The starting design is a 119-residue nanobody with no reliably modelled placement on its target, a DUF1844 domain-containing protein from Chloroflexota. All structures and binding effects here are computed, not measured.

Target sequence: MSEETSNGIISEDQAVELLALFVSSAQLLMHEPAHYGPLRLLTATERLSAMMLEKATEETRPFLELAIERIPQMHVQMSDVPAYKAGLEELNAAIGDCLVRRAGLEEGASQ

Starting nanobody: EVQLVESGGGLVQPGGSLRLSCAASGRTSSIFFMGWFRQAPGQEREFVALILWSSGGADYSDSAKGRFTISRDNAKNTVYLQMNSLKPEDTGVYFCAADVLSPAFKYYWGQGTQVTVSS

Predicted structure:
């Protein structure tokens, strides 16, 4: 038996909204300066993070909360390239940590 | 749909100032950013400034930096462009734009307001 509450972390309606965001972003970026790419991709990241938050596992939640808080702050400073790049490095490190936690892999578990 | 109405254009001498306003109406709940573009005679429309609606983050073209300030009043769904130290090359039609995410991104445009900077 399949139930909506057990299906996943986001609903189909939310997933379709995210697909619409990606497709429309791709279309607009054909005619926009290159620095709008990070803006639209991080907007999608924030939106997805907010959609996932209610049902997220403890391995994933730290990244989602970071993305929801930091991405709007990064957009305040979007023309400050060093600050924006530092924010991207922070998000990349955090998603990397998240992926490690989800895989259950610690270093050197050869024993 | 979103409708945009600009105001505040006019004739001004070099070194002068103008303040443009743009009021959004209709389905405004999903505005992602608002901003200003301009089109000089014989030129393509070019970016001037934008402001992200929820965060207030602003971005400016090189020609606008230091002279123009974009601001917003979320309660009135209105964006403003304060233009100082105006130069003849700032002459053109200024168009308000709104980028709306519902659920896809889409630009909406106003009809434009004329700004003329001349002696």
């Amino acid at each position: 038996m399949s139930e909506e509450t057990s299906n996943g972390i986001i609903s189909e309606d939310q997933a379709v909204e995210l697909l619409a965001l990606f497709v429309s972003s791709a279309q607009l970026l054909m005619h926009e300066p290159a620095h709008y790419g990070p803006l639209r991709l991080l907007t999608a990241t924030e939106r997805l993070s907010a959609m996932m938050l209610e049902k997220a596992t403890e391995e994933t939640r730290p990244f989602l909360e970071l993305a929801i808080e930091r991405i709007p702050q990064m957009h305040v400073q979007m023309s400050d390239v060093p600050a924006y790049k530092a924010g991207l490095e922070e998000l990349n490190a955090a998603i990397g940590d998240c992926l490690v936690r989800r895989a259950g892999l610690e270093e050197g578990a050869s024993q | 749909e979103v409708q945009l109405v600009e105001s505040g254009g006019g004739l001004v001498q070099p070194g002068g100032s103008l303040r443009l306003s743009c009021a959004a109406s209709g389905r405004t709940s999903s505005i992602f950013f608002m901003g200003w573009f301009r089109q000089a005679p014989g030129q393509e429309r070019e970016f001037v400034a934008l402001i992200l609606w929820s965060s207030g983050g602003a971005d400016y073209s090189d020609s606008a930096k230091g002279r123009f300030t974009i601001s917003r009043d979320n309660a009135k769904n209105t964006v403003y462009l304060q233009m100082n130290s105006l130069k003849p090359e700032d002459t053109g039609v200024y168009f308000c734009a709104a980028d709306v995410l519902s659920p896809a991104f889409k630009y909406y445009w106003g009809q434009g307001t004329q700004v003329t900077v001349s002696s």

Numbering is sequential along each chain, not by an antibody scheme. Residues are the nanobody's unless marked as the target's.

## Trial 1

Will the target be bound less tightly with tyrosine in place of Asp59 and asparagine in place of Pro103?

Result: Yes, predicted binding is weaker. Neither design has a dependable pose, so contacts cannot explain the effect of these CDR2 and CDR3 substitutions. The starting design stays.

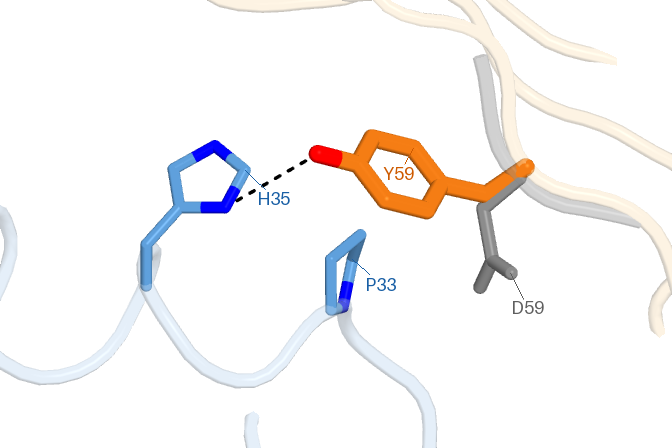
Tyrosine in place of Asp59 near target Pro33 and His35, with the old side chain overlaid in gray, the new one orange and target residues blue. Dashes in these pictures mark polar contacts in a single prediction; the text counts only contacts that most of the models share.

## Trial 2

Which binds more tightly, the starting design or a variant with tyrosine in place of Leu101 and lysine in place of Tyr107?

Result: The variant is predicted to, and both substitutions are kept. A defined pose emerges, with CDR3's Tyr101 against target Leu21. Lys107 lies along target Leu28 and Glu32 and forms a salt bridge with the latter, despite the nearby positive charge of target Arg40. Either substitution could be responsible.

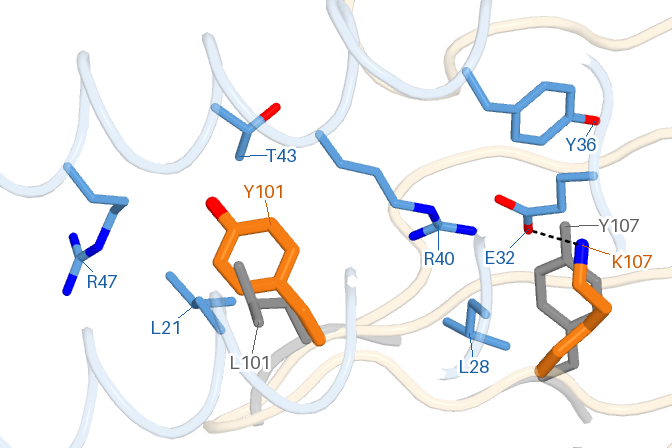
Tyrosine in place of Leu101 and lysine in place of Tyr107, with target Leu21, Leu28, Glu32 and Arg40.

## Trial 3

Compared with the best design so far, does aspartate in place of Gly57 improve binding?

Result: No, predicted binding declines, and glycine stays. In CDR2, glycine grazes target His75, Val76 and Met78, while aspartate only brushes target Val76 and Ser79. Phe33 loses its packing against target Tyr36, and Leu50 against target Met78, which may explain the decline.

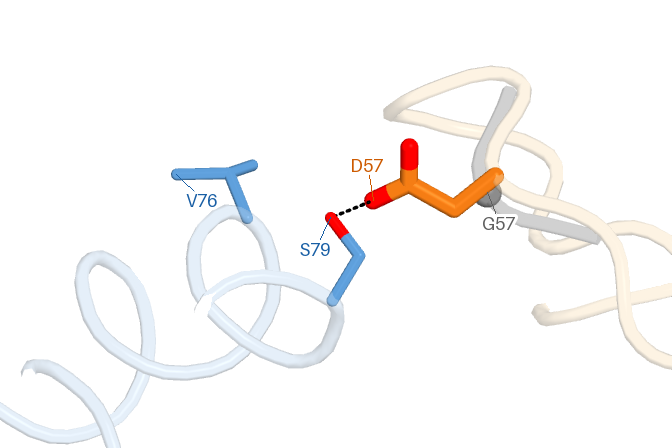
Aspartate in place of Gly57, overlaid near target Val76 and Ser79.

## Trial 4

Does glutamine in place of Asp59 leave binding intact?

Result: Yes, predicted binding is essentially untouched. Glutamine keeps the contact with target Met78 and adds target His35, while Ala58 gains a backbone-to-backbone hydrogen bond with target Ser79. These additions bring no clear benefit, and the substitution is set aside.

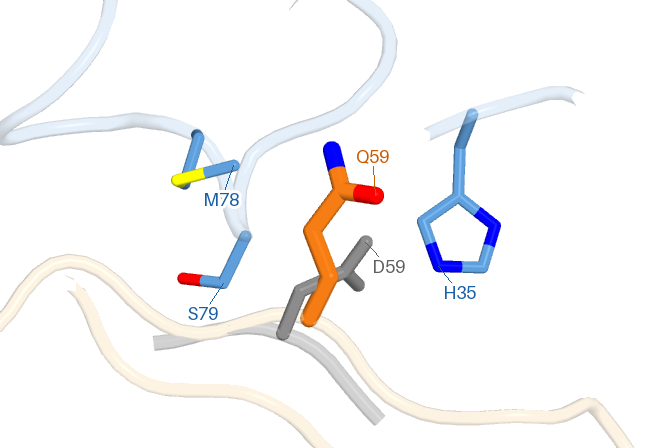
Glutamine in place of Asp59, with target His35, Met78 and Ser79.

## Trial 5

Will binding weaken with glycine in place of Asp59 and serine in place of Asp99?

Result: Yes, it is predicted to be far weaker, and both are dropped. The pose becomes uncertain. Removing Asp59's contact with target Met78, or the salt bridge from CDR3's Asp99 to target Arg40, could each contribute.

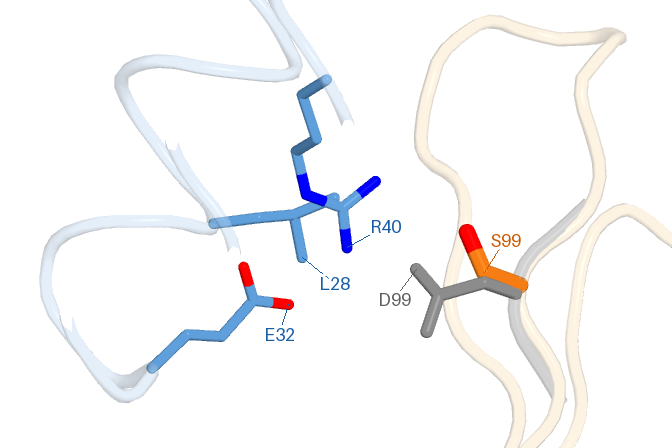
Serine in place of Asp99, overlaid near target Leu28, Glu32 and Arg40.

## Trial 6

Which binds more tightly, the best design so far or a variant with histidine in place of Tyr101 and threonine in place of Phe105?

Result: The best design so far is predicted to, and it stays. His101 touches target Thr43 instead of target Leu21. Thr105 trades phenylalanine's packing against target Arg40 and Thr43 for target Ser24 and Ser25, and hydrogen-bonds to that arginine. Larger rings may cover this helical surface better, though the two effects cannot be separated.

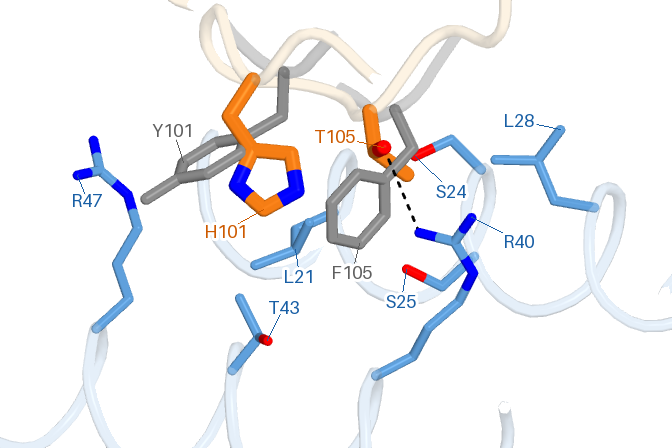
Histidine in place of Tyr101 and threonine in place of Phe105, with target Leu21, Ser24, Arg40 and Thr43.

## Trial 7

Does binding improve with aspartate in place of both Leu50 and Gly57?

Result: Yes, predicted binding improves, and both are kept. Whereas Leu50 rests against target Tyr36 and Met78, Asp50 hydrogen-bonds to target His35 and Tyr36. Replacing glycine's glancing contacts, Asp57 meets target Gln77 and hydrogen-bonds to the backbone of target Met78 and Ser79 and to that serine's side chain. Ser55 gains a hydrogen bond to target Val76's backbone, although Phe32, Phe47 and Leu52 lose some packing. Since Asp57 alone is unfavorable in trial 3, Asp50 probably helps seat CDR2 where Asp57's carboxylate can find partners.

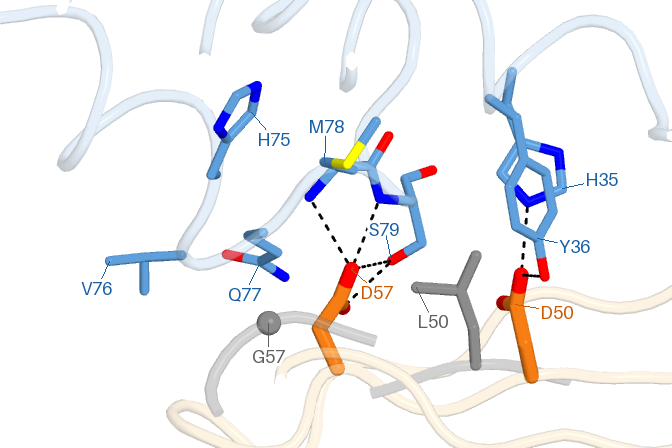
Aspartate in place of Leu50 and Gly57, with target His35, Tyr36 and His75 through Ser79.

## Trial 8

Does glutamate in place of Asp99 leave binding intact?

Result: No, it severely impairs predicted binding, and Asp99 stays. The charge is unchanged, yet no reliable pose remains. Aspartate pairs with target Arg40 while close to the negative target Glu32, so an extra methylene may upset a fine balance of attraction and repulsion.

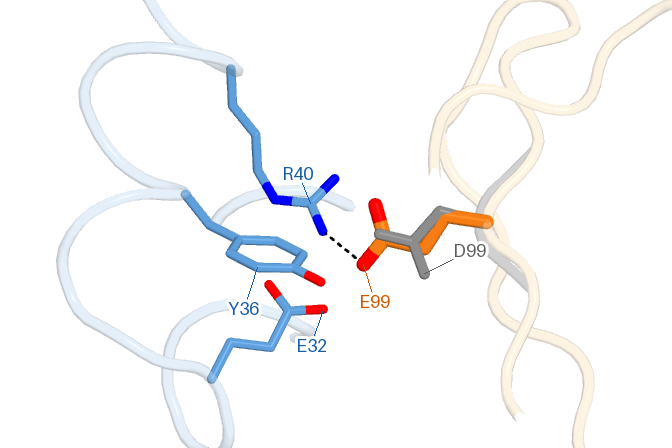
Glutamate in place of Asp99, with target Glu32, Tyr36 and Arg40.

## Trial 9

Will the best design so far bind less tightly with glutamine in place of Asp59?

Result: No, it is predicted to bind more tightly, and glutamine is kept. Asp59 now touches only target His35, whereas the longer, neutral glutamine also reaches target Met78 and Ser79. Leu52 shifts from target Met78 to target Val76. The contrast with trial 4 may reflect the two new aspartates in CDR2, which could make another negative charge unwelcome.

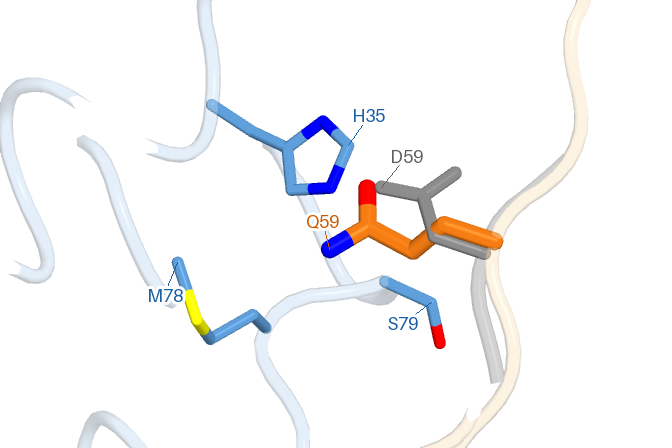
Glutamine in place of Asp59, with target His35, Met78 and Ser79.

## Trial 10

Which binds more tightly, the best design so far or a variant with serine in place of Asp57?

Result: The best design so far, by a wide predicted margin, so Asp57 stays. Serine touches target Val76 and hydrogen-bonds to its backbone, but Ser55 loses its own bond there, and the bonds to target Met78 and Ser79 vanish. One hydroxyl apparently cannot replace the carboxylate's network.

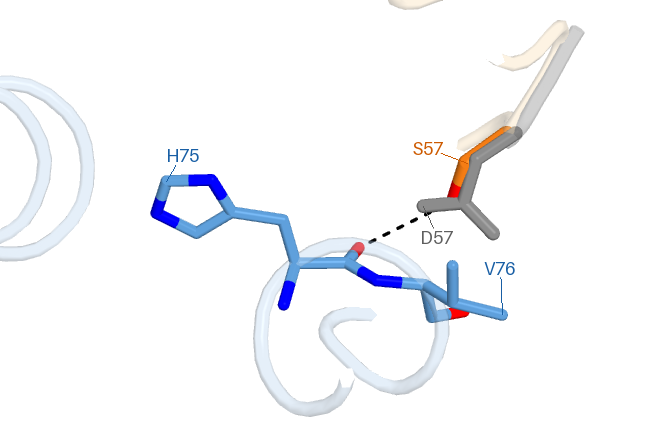
Serine in place of Asp57, overlaid near target His75 and Val76.

## Trial 11

Does binding improve with tyrosine in place of Phe33 and glycine in place of Ala58?

Result: No, predicted binding declines, and both are dropped. In CDR1, Tyr33 keeps the contact with target Leu39 but loses target Tyr36. Either residue at 58 only skims target Ser79. The added hydroxyl may fit poorly, or glycine may loosen CDR2.

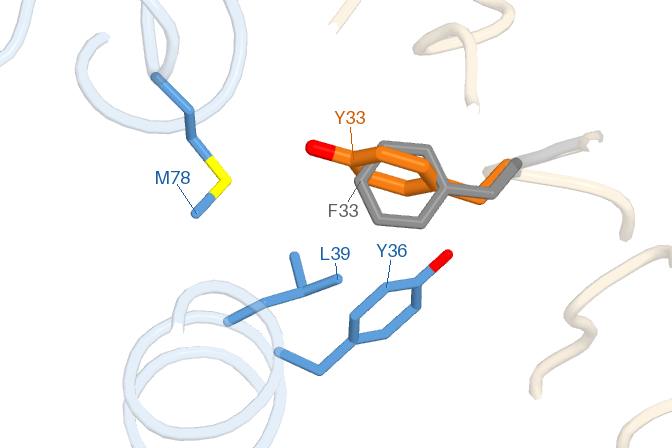
Tyrosine in place of Phe33, with target Tyr36, Leu39 and Met78.

## Trial 12

Does methionine in place of Phe33 leave binding intact?

Result: Yes, and it improves predicted binding, so it is kept. Both side chains lie against target Tyr36 and Leu39, and Leu52 moves from target Val76 back to target Met78. Flexible methionine may fit more snugly, but such similar contacts do not establish why.

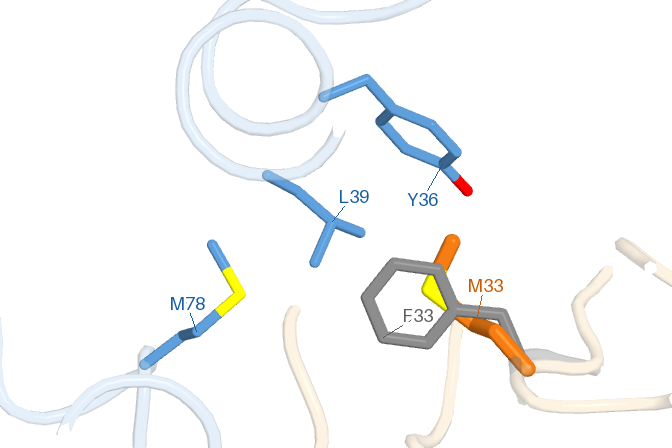
Methionine in place of Phe33, with target Tyr36, Leu39 and Met78.

## Trial 13

Will binding weaken with isoleucine in place of Ser55 and histidine in place of Ala58?

Result: Yes, predicted binding weakens, and neither is kept. Isoleucine still touches target Val76 but has no hydroxyl to bond with its backbone. His58, like alanine, hardly reaches target Ser79. Asp57 gains contact with target Val76, while Leu52 loses target Met78. The missing hydrogen bond is one plausible cause.

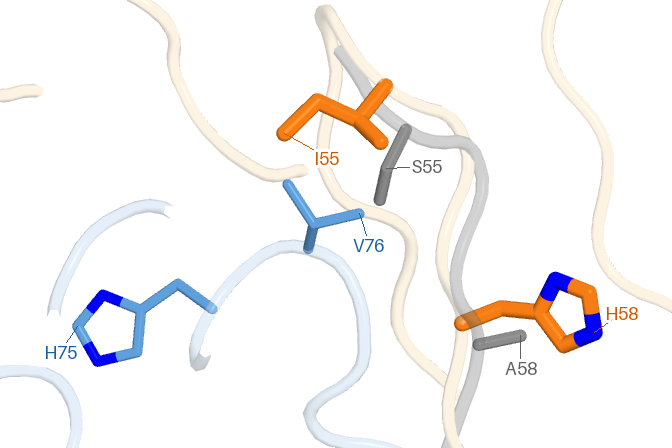
Isoleucine in place of Ser55 and histidine in place of Ala58, with target His75 and Val76.

## Trial 14

Which binds more tightly, a variant with tyrosine in place of Asp57 or the best design so far?

Result: The best design so far is predicted to bind far more tightly, and it stays. Tyrosine leans on target Val76 and Gln77 but forfeits the hydrogen bonds to target Met78 and Ser79, and Ser55's bond also goes. Bulk seems a poor replacement for polar pairing with this loop.

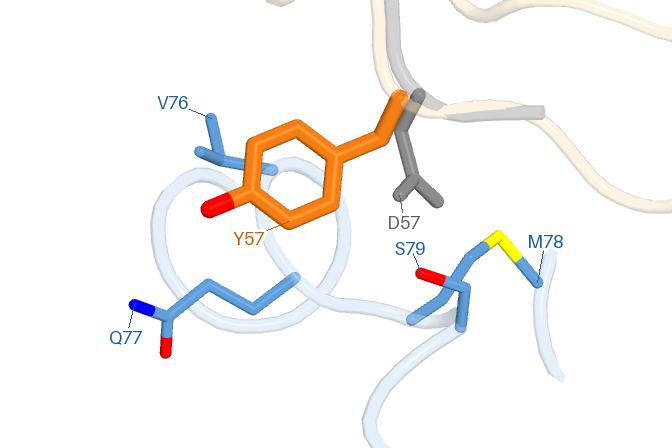
Tyrosine in place of Asp57, with target Val76 through Ser79.

## Trial 15

Does binding improve with alanine in place of Ser55 and proline in place of Ala104?

Result: No, predicted binding declines sharply, and both are dropped. Ala55 loses the hydrogen bond to target Val76. Whereas Ala104 sits against target Ala20, proline only grazes target Ser24. Tyr101 leaves target Leu21, and Phe105 loses its backbone hydrogen bond to target Ser24 and trades target Arg40 for target Arg47. Rigid proline may distort CDR3, though either substitution could contribute.

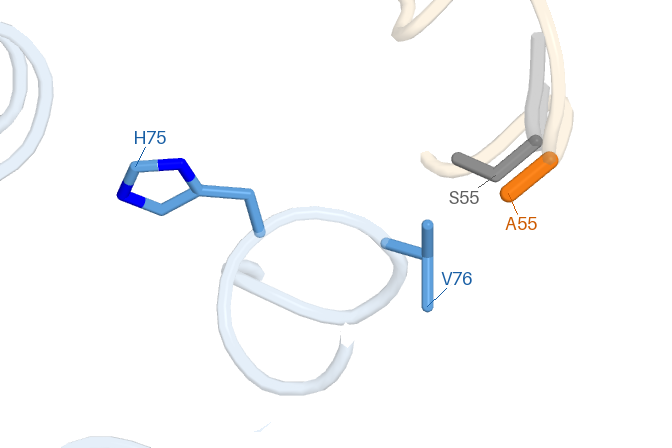
Alanine in place of Ser55, with target His75 and Val76.

## Trial 16

Do glutamate in place of Asp57 and histidine in place of Tyr101 leave binding intact?

Result: No, they impair predicted binding, and neither is kept. Glu57 still hydrogen-bonds to target Ser79's side chain but seems too long for the backbone bonds, and Ser55's bond disappears. Tyr101 hydrogen-bonds to target Glu17 and covers target Leu21 and Thr43, whereas histidine scarcely reaches that threonine. Both sites may matter.

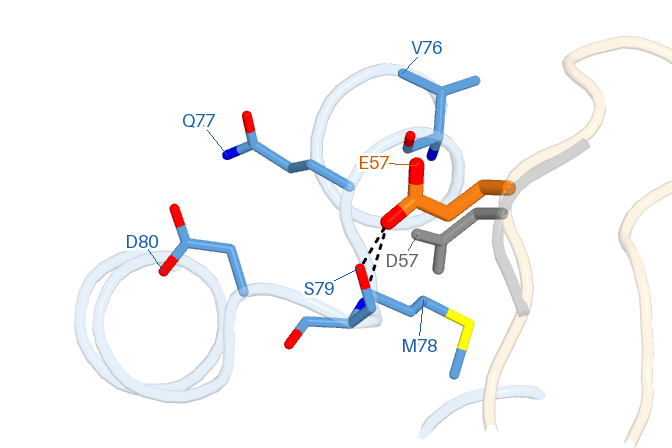
Glutamate in place of Asp57, with target Val76 through Asp80.

## Trial 17

Will the target be bound less tightly with glycine in place of Asp57 and valine in place of Phe105?

Result: Yes, predicted binding is far weaker, and both are dropped. Glycine merely brushes target Val76, and the hydrogen bonds from positions 55 and 57 are lost. Val105 keeps the backbone bond to target Ser24 and touches target Leu28, but no longer reaches target Arg40 or Thr43. The loss fits the other replacements of Asp57, although valine's share is unknown.

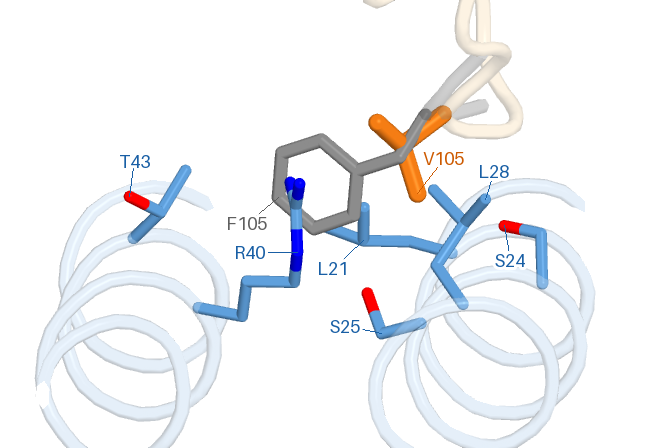
Valine in place of Phe105, with target Leu21, Ser24, Leu28, Arg40 and Thr43.

## What the target wants

The best design overall comes from trial 12 and is predicted to bind far better than the start, with a confidently modelled interface. Its new residues are Met33, Asp50, Asp57, Gln59, Tyr101 and Lys107.

Final nanobody: EVQLVESGGGLVQPGGSLRLSCAASGRTSSIFMMGWFRQAPGQEREFVADILWSSGDAQYSDSAKGRFTISRDNAKNTVYLQMNSLKPEDTGVYFCAADVYSPAFKKYWGQGTQVTVSS

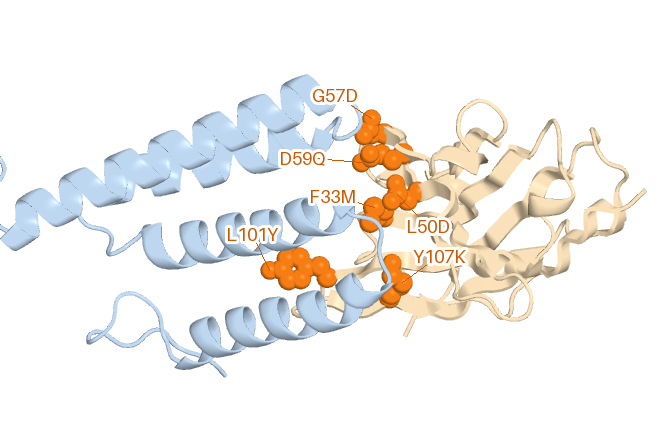
The final complex, with the target pale blue, the nanobody pale orange and side chains that differ from the start as orange spheres.

The predictions favor a polar CDR2. Asp50 hydrogen-bonds to target His35 and Tyr36, while Ser55 and Asp57 engage the target loop from Val76 to Ser79, with neutral Gln59 alongside. Context matters: Asp57 is favored only with Asp50 present, and Gln59 only once both aspartates are in place.

Against the target's helices, they favor hydrophobic packing and paired charges: flexible Met33 on target Tyr36 and Leu39, aromatic Tyr101 and Phe105 over target Leu21 and Thr43, and salt bridges from Asp99 to target Arg40 and from Lys107 to target Glu32. Support for positions 55, 101, 105 and 107 comes only from paired substitutions.

The predictions argue most strongly against replacing Asp57 in this setting or lengthening Asp99, even with its charge preserved. More tentatively, they disfavor removing Ser55's hydroxyl, shrinking the aromatic side chains at 101 and 105, and putting proline at 104.